# Minibinder variants against steroid delta-isomerase

The target was steroid delta-isomerase from Pseudomonadota.

Target sequence: MDTAHKIKVVNQYIQAVSTLDLDLIREIYASNATVEDPVGSPRHEGIDAILAFYGRIKGVGVTLALKDTPKCAGNAVAFPFTATIGPTVMDIIDVFEFNEDGKVLSMKAYWGPENRK

Starting binder: SEELERALKKDYLDMLDELEEALRQFDNDEITEEEVRAKFAEAKAKAVRLKASYMAEVPEKDKPLVEKYANAMGFLHEQFAPVLYIELKRKEAQ

A model of the two together, with the target as the first chain:
């Protein structure tokens, strides 16, 4: 998988969640993708469940910002970022795994309450 | 105003602390599943009451700020529900 594509998708994701652009989120994910957020929780399976998941932040005002450059390997990219929700900031690492079409097939988010800043 | 935002931040952080404490108590077997779920439900109800209280008091120009924080406070249970699930699953496997 092309590194430039993986980095582009990370930046699109940051923008899409920060602006709640559900059309862009739909474009980023494969139709059969899974989201595990946080790791250990029930997976959101398929694009309809994934869009429902991101739709839950409507009106909340979540802003994402990269903390460092995404780290690419194989069909995957891991990226550290902050999520700002109200007065709090959460440190998170997401990992994307891409399918052959360059869509995100799997997203796993590494966070828990201990990562609150 | 700065005073309003400071009050809203305090209410948000207080509710966050309450939910984090409830999760700690549940993880340590200090409260039951029923009790931790009740604490989450109570926090959600408190967020609704706080929103109503602020909306009745503030001028129209400040209502968007109240709405922003009220939405964030109402979302706290959604932030911690998967954490609660992880703890529930861990205990069931024991």
């Amino acid at each position: 998988m092309d590194t430039a594509h993986k980095i582009k998708v990370v930046n699109q994701y940051i923008q899409a969640v920060s602006t709640l652009d559900l059309d862009l989120i739909r474009e980023i994910y494969a139709s059969n993708a899974t989201v595990e957020d946080p790791v250990g929780s029930p997976r959101h399976e398929g694009i309809d469940a994934i869009l429902a998941f991101y739709g839950r932040i409507k009106g909340v005002g979540v802003t994402l910002a990269l903390k460092d450059t995404p780290k690419c390997a194989g069909n995957a990219v891991a990226f550290p970022f902050t999520a700002t929700i109200g007065p709090t900031v959460m440190d998170i690492i997401d990992v994307f795994e891409f399918n052959e079409d360059g869509k995100v097939l799997s997203m796993k988010a590494y966070w828990g309450p201990e990562n609150r800043k | 105003s700065e005073e309003l935002e400071r009050a809203l931040k305090k209410d948000y952080l207080d509710m966050l602390d309450e939910l984090e404490e409830a999760l700690r108590q549940f993880d340590n077997d200090e409260i039951t599943e029923e009790e931790v779920r009740a604490k989450f439900a109570e926090a959600k109800a408190k967020a609704v009451r706080l929103k109503a209280s602020y909306m009745a008091e503030v001028p129209e120009k400040d209502k968007p700020l109240v709405e922003k924080y009220a939405n964030a406070m109402g979302f706290l249970h959604e932030q911690f529900a998967p954490v609660l699930y992880i703890e529930l699953k861990r205990k069931e496997a024991q």

Nothing was measured experimentally: all structures and outcomes were computed predictions.

## 1. F75→L

Binder F75, in helix 3, lay against target I57 and V60. Introduced into this binder, F75→L was a predicted setback for binding. Leucine kept both partners and reached target I85, but binder F80 left target P113. This hydrophobic patch may prefer a broad aromatic ring.

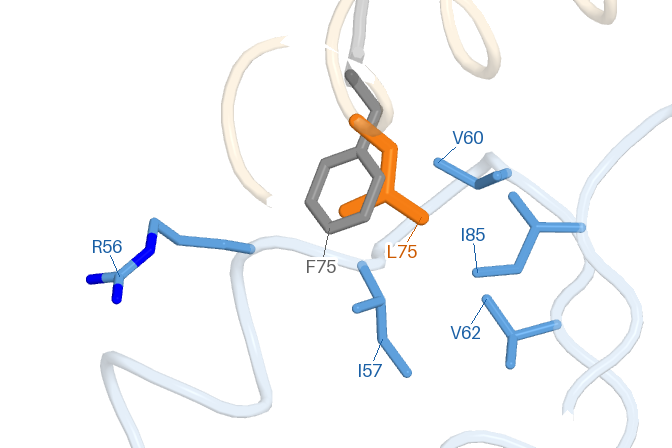
F75→L near target I57, V60 and I85, with the old side chain gray, the new one orange and target residues blue. Only one of the repeated predictions is pictured each time, with dashes for its possible hydrogen bonds; only those that persist from model to model count as bonds in the text.

## 2. F75→I

The same ring beside target I57 and V60 was changed to isoleucine. With F75→I, the binder was predicted to grip the target far worse than the start. Isoleucine touched the same residues as leucine, while binder K9 lost target P87. Its branching near the backbone, less suited to a helix, may explain the larger penalty.

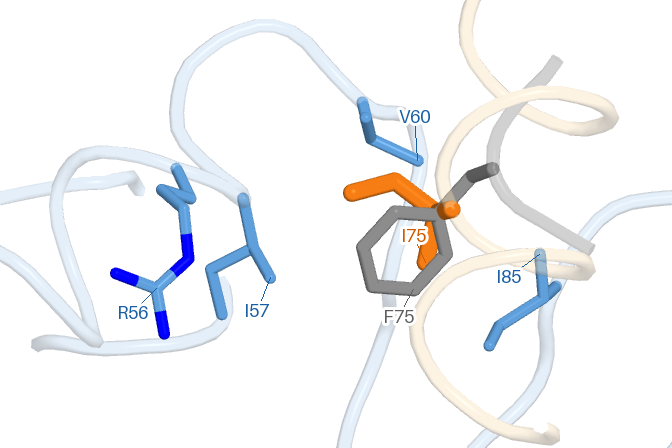
F75→I beside target R56, I57, V60 and I85.

## 3. I86→S

Binder I86, in helix 3, rested on target loop residues G40 and S41. With I86→S in place, the modelled binder fell far behind the current lead. Serine reached only G40, and binder P82, V83 and Y85 each lost a contact, suggesting that isoleucine's bulk helped seat this end of the helix.

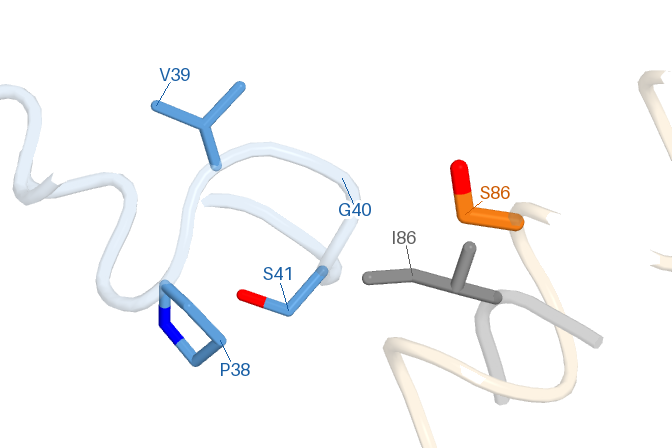
I86→S at the target loop from P38 to S41.

## 4. L13→D

Binder L13, in helix 1, touched target P87. Introducing L13→D set predicted binding back. Aspartate found no stable partner, and binder Y12 lost its hydrogen bond to the target I85 backbone. A charged group probably made a poor neighbour for the nonpolar proline ring.

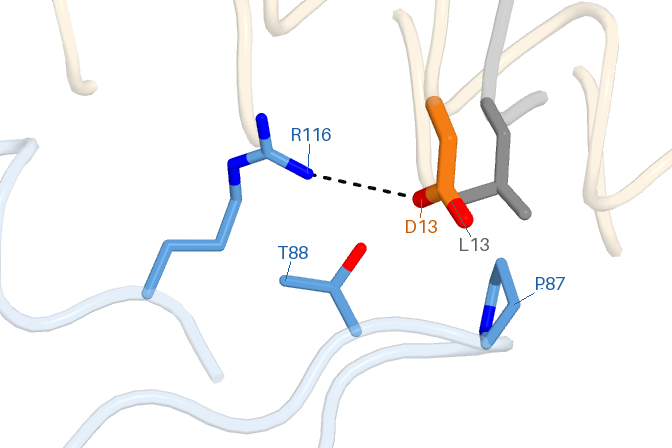
L13→D near target P87, T88 and R116.

## 5. E20→W + I86→H

Binder E20, in helix 1, formed a salt bridge with target R116, while I86 covered target G40 and S41. With E20→W + I86→H, the predicted grip was far worse. The binder could not be placed reliably, so there were no contacts to interpret, and neither replacement could be singled out.

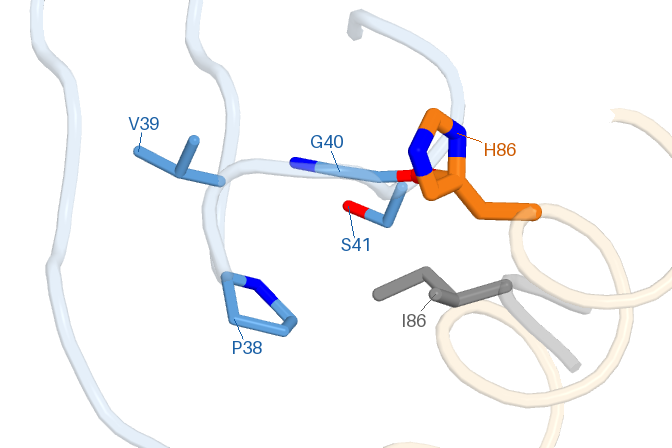
I86→H with target P38, V39, G40 and S41.

## 6. Y12→L + F80→V

Binder Y12, in helix 1, lay against target P87 and T88 and hydrogen-bonded to T88 and the I85 backbone. Binder F80, in helix 3, met target P113. With Y12→L + F80→V in place, the binder was predicted to underperform the current lead. Leucine kept only P87 and valine had no lasting contact, but this design could not separate their effects.

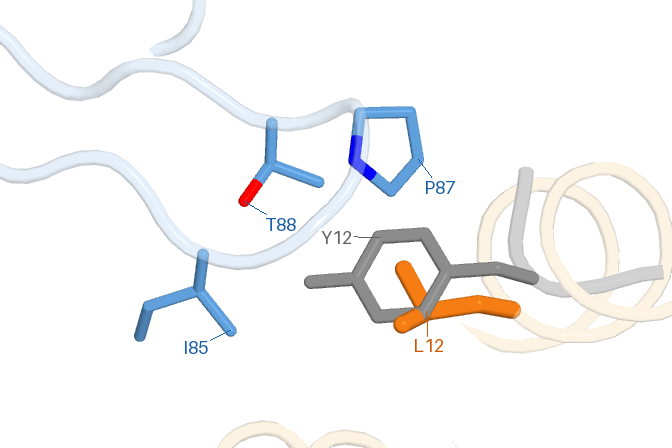
Y12→L beside target I85, P87 and T88.

## 7. Y85→M

Binder Y85, in helix 3, leaned on target S41 and P42. Introduced here, Y85→M was a setback for computed binding. Methionine retained only P42, suggesting that a flexible chain covered this loop less well than a flat ring.

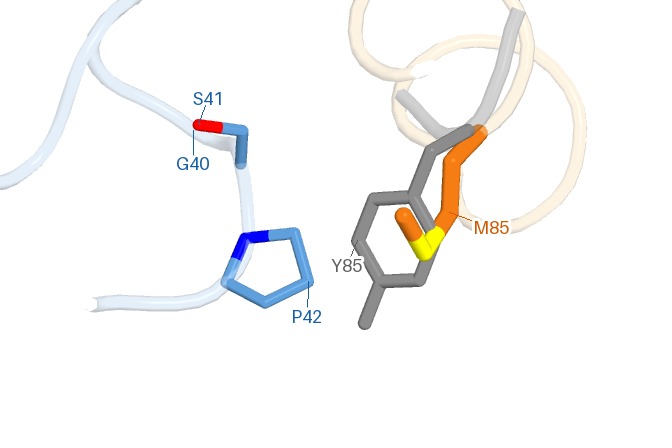
Y85→M near target G40, S41 and P42.

## 8. K68→F + F80→V

Binder K68, in helix 3, grazed target V60, and F80 contacted target P113. With K68→F + F80→V, the binder was expected to grip less well. The new phenylalanine reached target G86, while valine again lost P113. Both designs carrying V80 had fallen behind, which cast suspicion on it without isolating it.

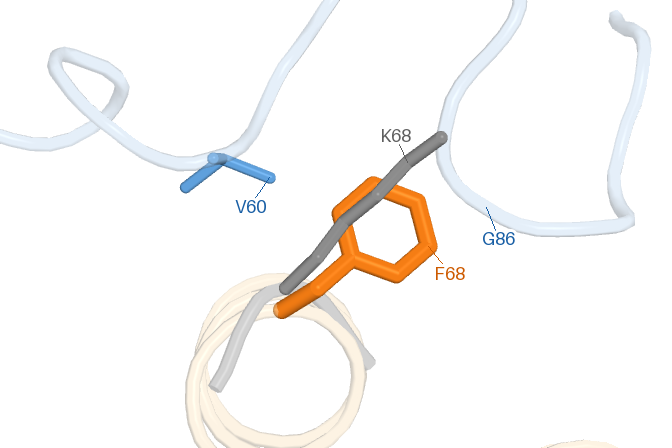
K68→F with target V60 and G86.

## 9. K9→S

Binder K9, in helix 1, sat against target P87. With K9→S in place, the binder was predicted to outbind the start and became the current lead. Serine still touched P87. Binder Y12 traded its hydrogen bonds for packing against target I85, N71 gained target V60, and Y69 lost target P87. The smaller residue may have let the binder resettle, though these mixed changes gave no clear explanation.

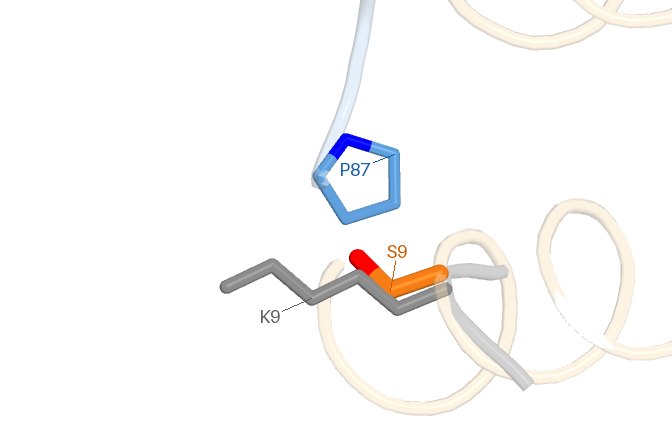
K9→S next to target P87.

## 10. P82→R

In the current lead, binder P82 in helix 3 contacted target P38 and W111. Introducing P82→R was neutral for predicted binding, and it was not kept. Arginine hydrogen-bonded to target S41 and H44 and the backbones of D37 and P42. Those bonds may only have offset the lost proline packing and the cost of ordering a long, charged chain.

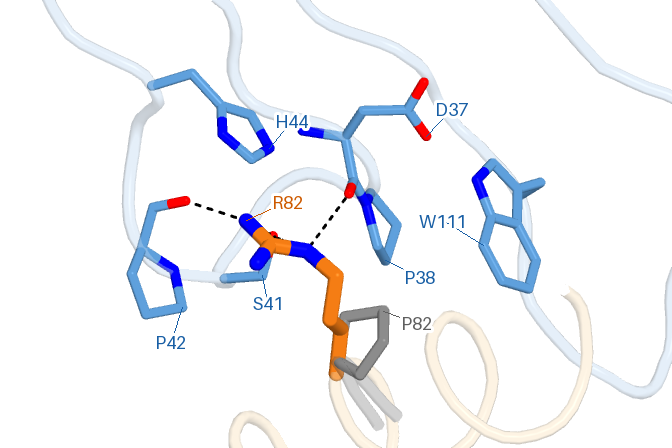
P82→R among target D37, P38, S41, P42, H44 and W111.

## 11. F80→Y + P82→R

Binder F80 now only brushed target P113, while P82 still met target P38 and W111. With F80→Y + P82→R, the modelled binder gripped better, and both replacements were carried forward. Arginine repeated its hydrogen bonds, tyrosine and binder E20 settled against P113, and binder Y12 regained its hydrogen bonds. Since arginine alone had been neutral, the gain pointed to tyrosine, by itself or in concert with R82.

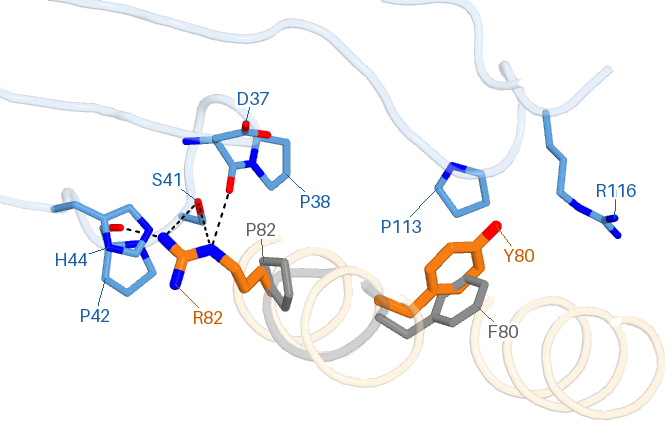
F80→Y + P82→R with target D37, S41, P42, H44 and P113.

## 12. E20→W + R82→N

Binder E20 touched target P113 and paired with R116, while binder R82 bonded to the target's D37–H44 loop. With E20→W + R82→N in place, the binder was predicted to trail the current lead by far. Tryptophan lay on target P113 and E114, and asparagine on target P38 and S41. The salt bridge and the loop hydrogen bonds were gone, and either loss could have mattered.

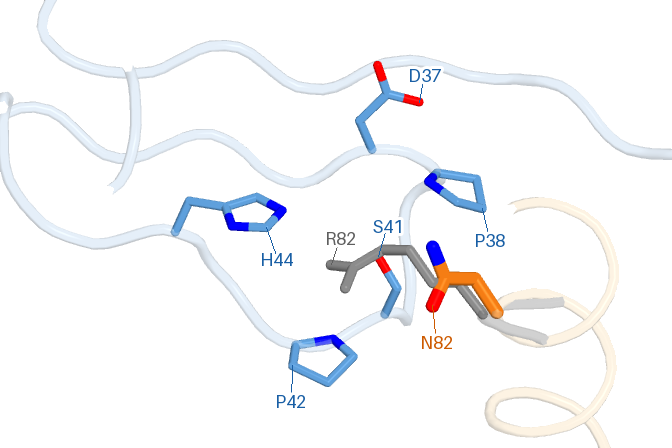
R82→N near target D37, P38, S41, P42 and H44.

## 13. Q79→W

Binder Q79, in helix 3, rested against target W111. Introduced into this binder, Q79→W was a large predicted setback. Tryptophan kept W111 and added target I85, M90 and I92, so the contacts alone did not explain the result. The ring may have been too bulky for the space.

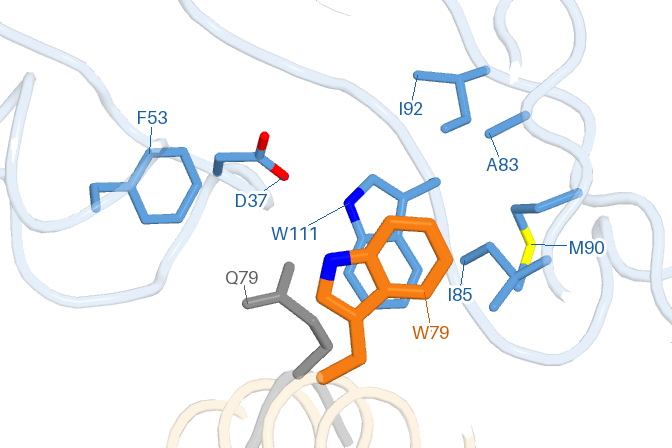
Q79→W among target F53, I85, M90, I92 and W111.

## 14. Y80→Q + R82→H

Binder Y80 covered target P113, and R82 held the target's D37–H44 loop. With Y80→Q + R82→H, the computed grip was far weaker. Glutamine made no consistent contact, histidine touched target P38 and S41 without arginine's hydrogen bonds, and binder D17 lost its salt bridge to target R116. Loosening two patches at once probably contributed.

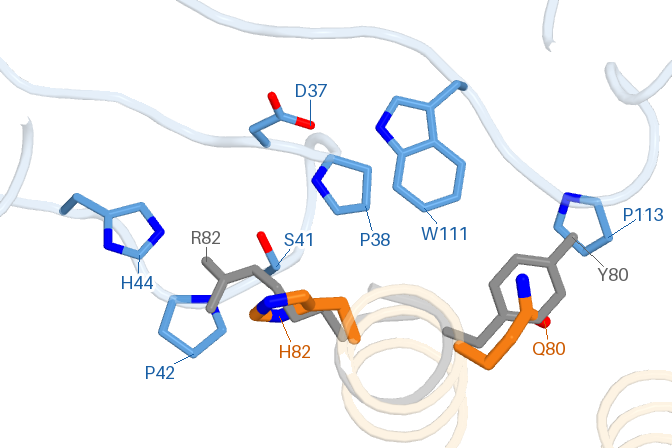
Y80→Q + R82→H with target P38, S41, H44 and P113.

## 15. Y12→L

Binder Y12 lay on target P87 and T88, hydrogen-bonded to T88 and the I85 backbone. With Y12→L in place, the modelled binder appeared to outbind the current lead, and the replacement was kept. Leucine touched only P87, so no added contact explained the gain. Perhaps the tyrosine's bonds did little to repay the removal of water from its hydroxyl. The setback in design 6 may thus have come from V80 or the different background.

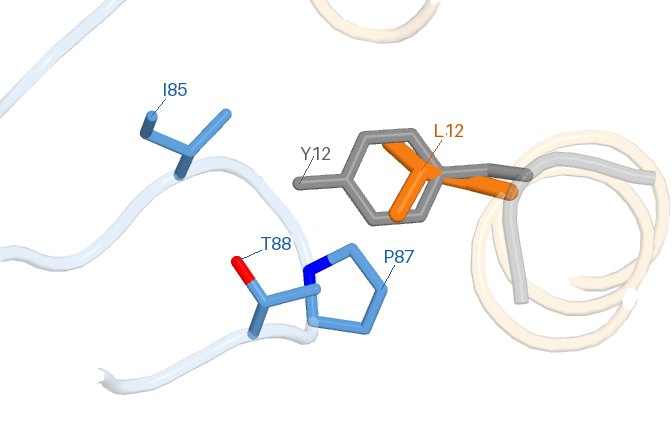
Y12→L near target I85, P87 and T88.

## 16. D17→E + L23→M

In helix 1, binder D17 formed a salt bridge with target R116, and L23 skimmed target P113. Introducing D17→E + L23→M was neutral for predicted binding, and the current lead stayed. Both new side chains only grazed those partners, while binder Y80 gained target W111. That contact, or the remaining bridge from binder E20, may have cushioned the lost salt bridge.

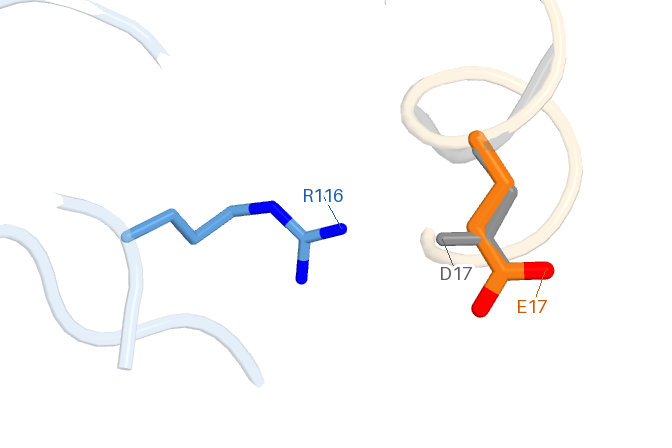
D17→E beside target R116.

## What the target favored

The best design carried K9→S + Y12→L + F80→Y + P82→R and was predicted to bind far better than the start, with a confidently modelled interface.

Final binder: SEELERALSKDLLDMLDELEEALRQFDNDEITEEEVRAKFAEAKAKAVRLKASYMAEVPEKDKPLVEKYANAMGFLHEQYARVLYIELKRKEAQ

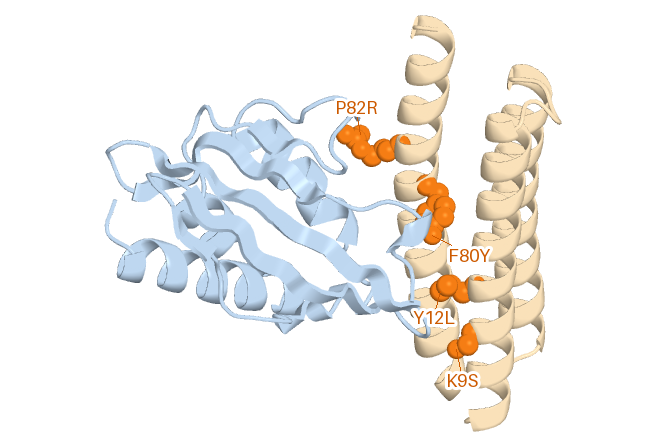
The final complex, with the target pale blue, the binder pale orange and side chains differing from the start as orange spheres.

On binder helix 1, the predictions favored a small serine at 9 and leucines at 12 and 13 around target P87. Acidic residues at 17 and 20 paired with target R116, although the bridge from 17 seemed dispensable.

On helix 3, they favored aromatic rings: F75 on target I57 and V60, Y80 on target P113, and Y85 on target S41 and P42. That last loop also suited nonpolar bulk at binder 86 and accepted a hydrogen-bonding arginine at 82, which was neutral alone.

The predictions argued against aspartate at binder 13, leucine or isoleucine at 75, tryptophan in place of glutamine at 79, methionine at 85 and serine at 86. Tryptophan at 20, nonaromatic residues at 80, asparagine or histidine at 82 and histidine at 86 also looked unfavorable, but were tried only in paired replacements.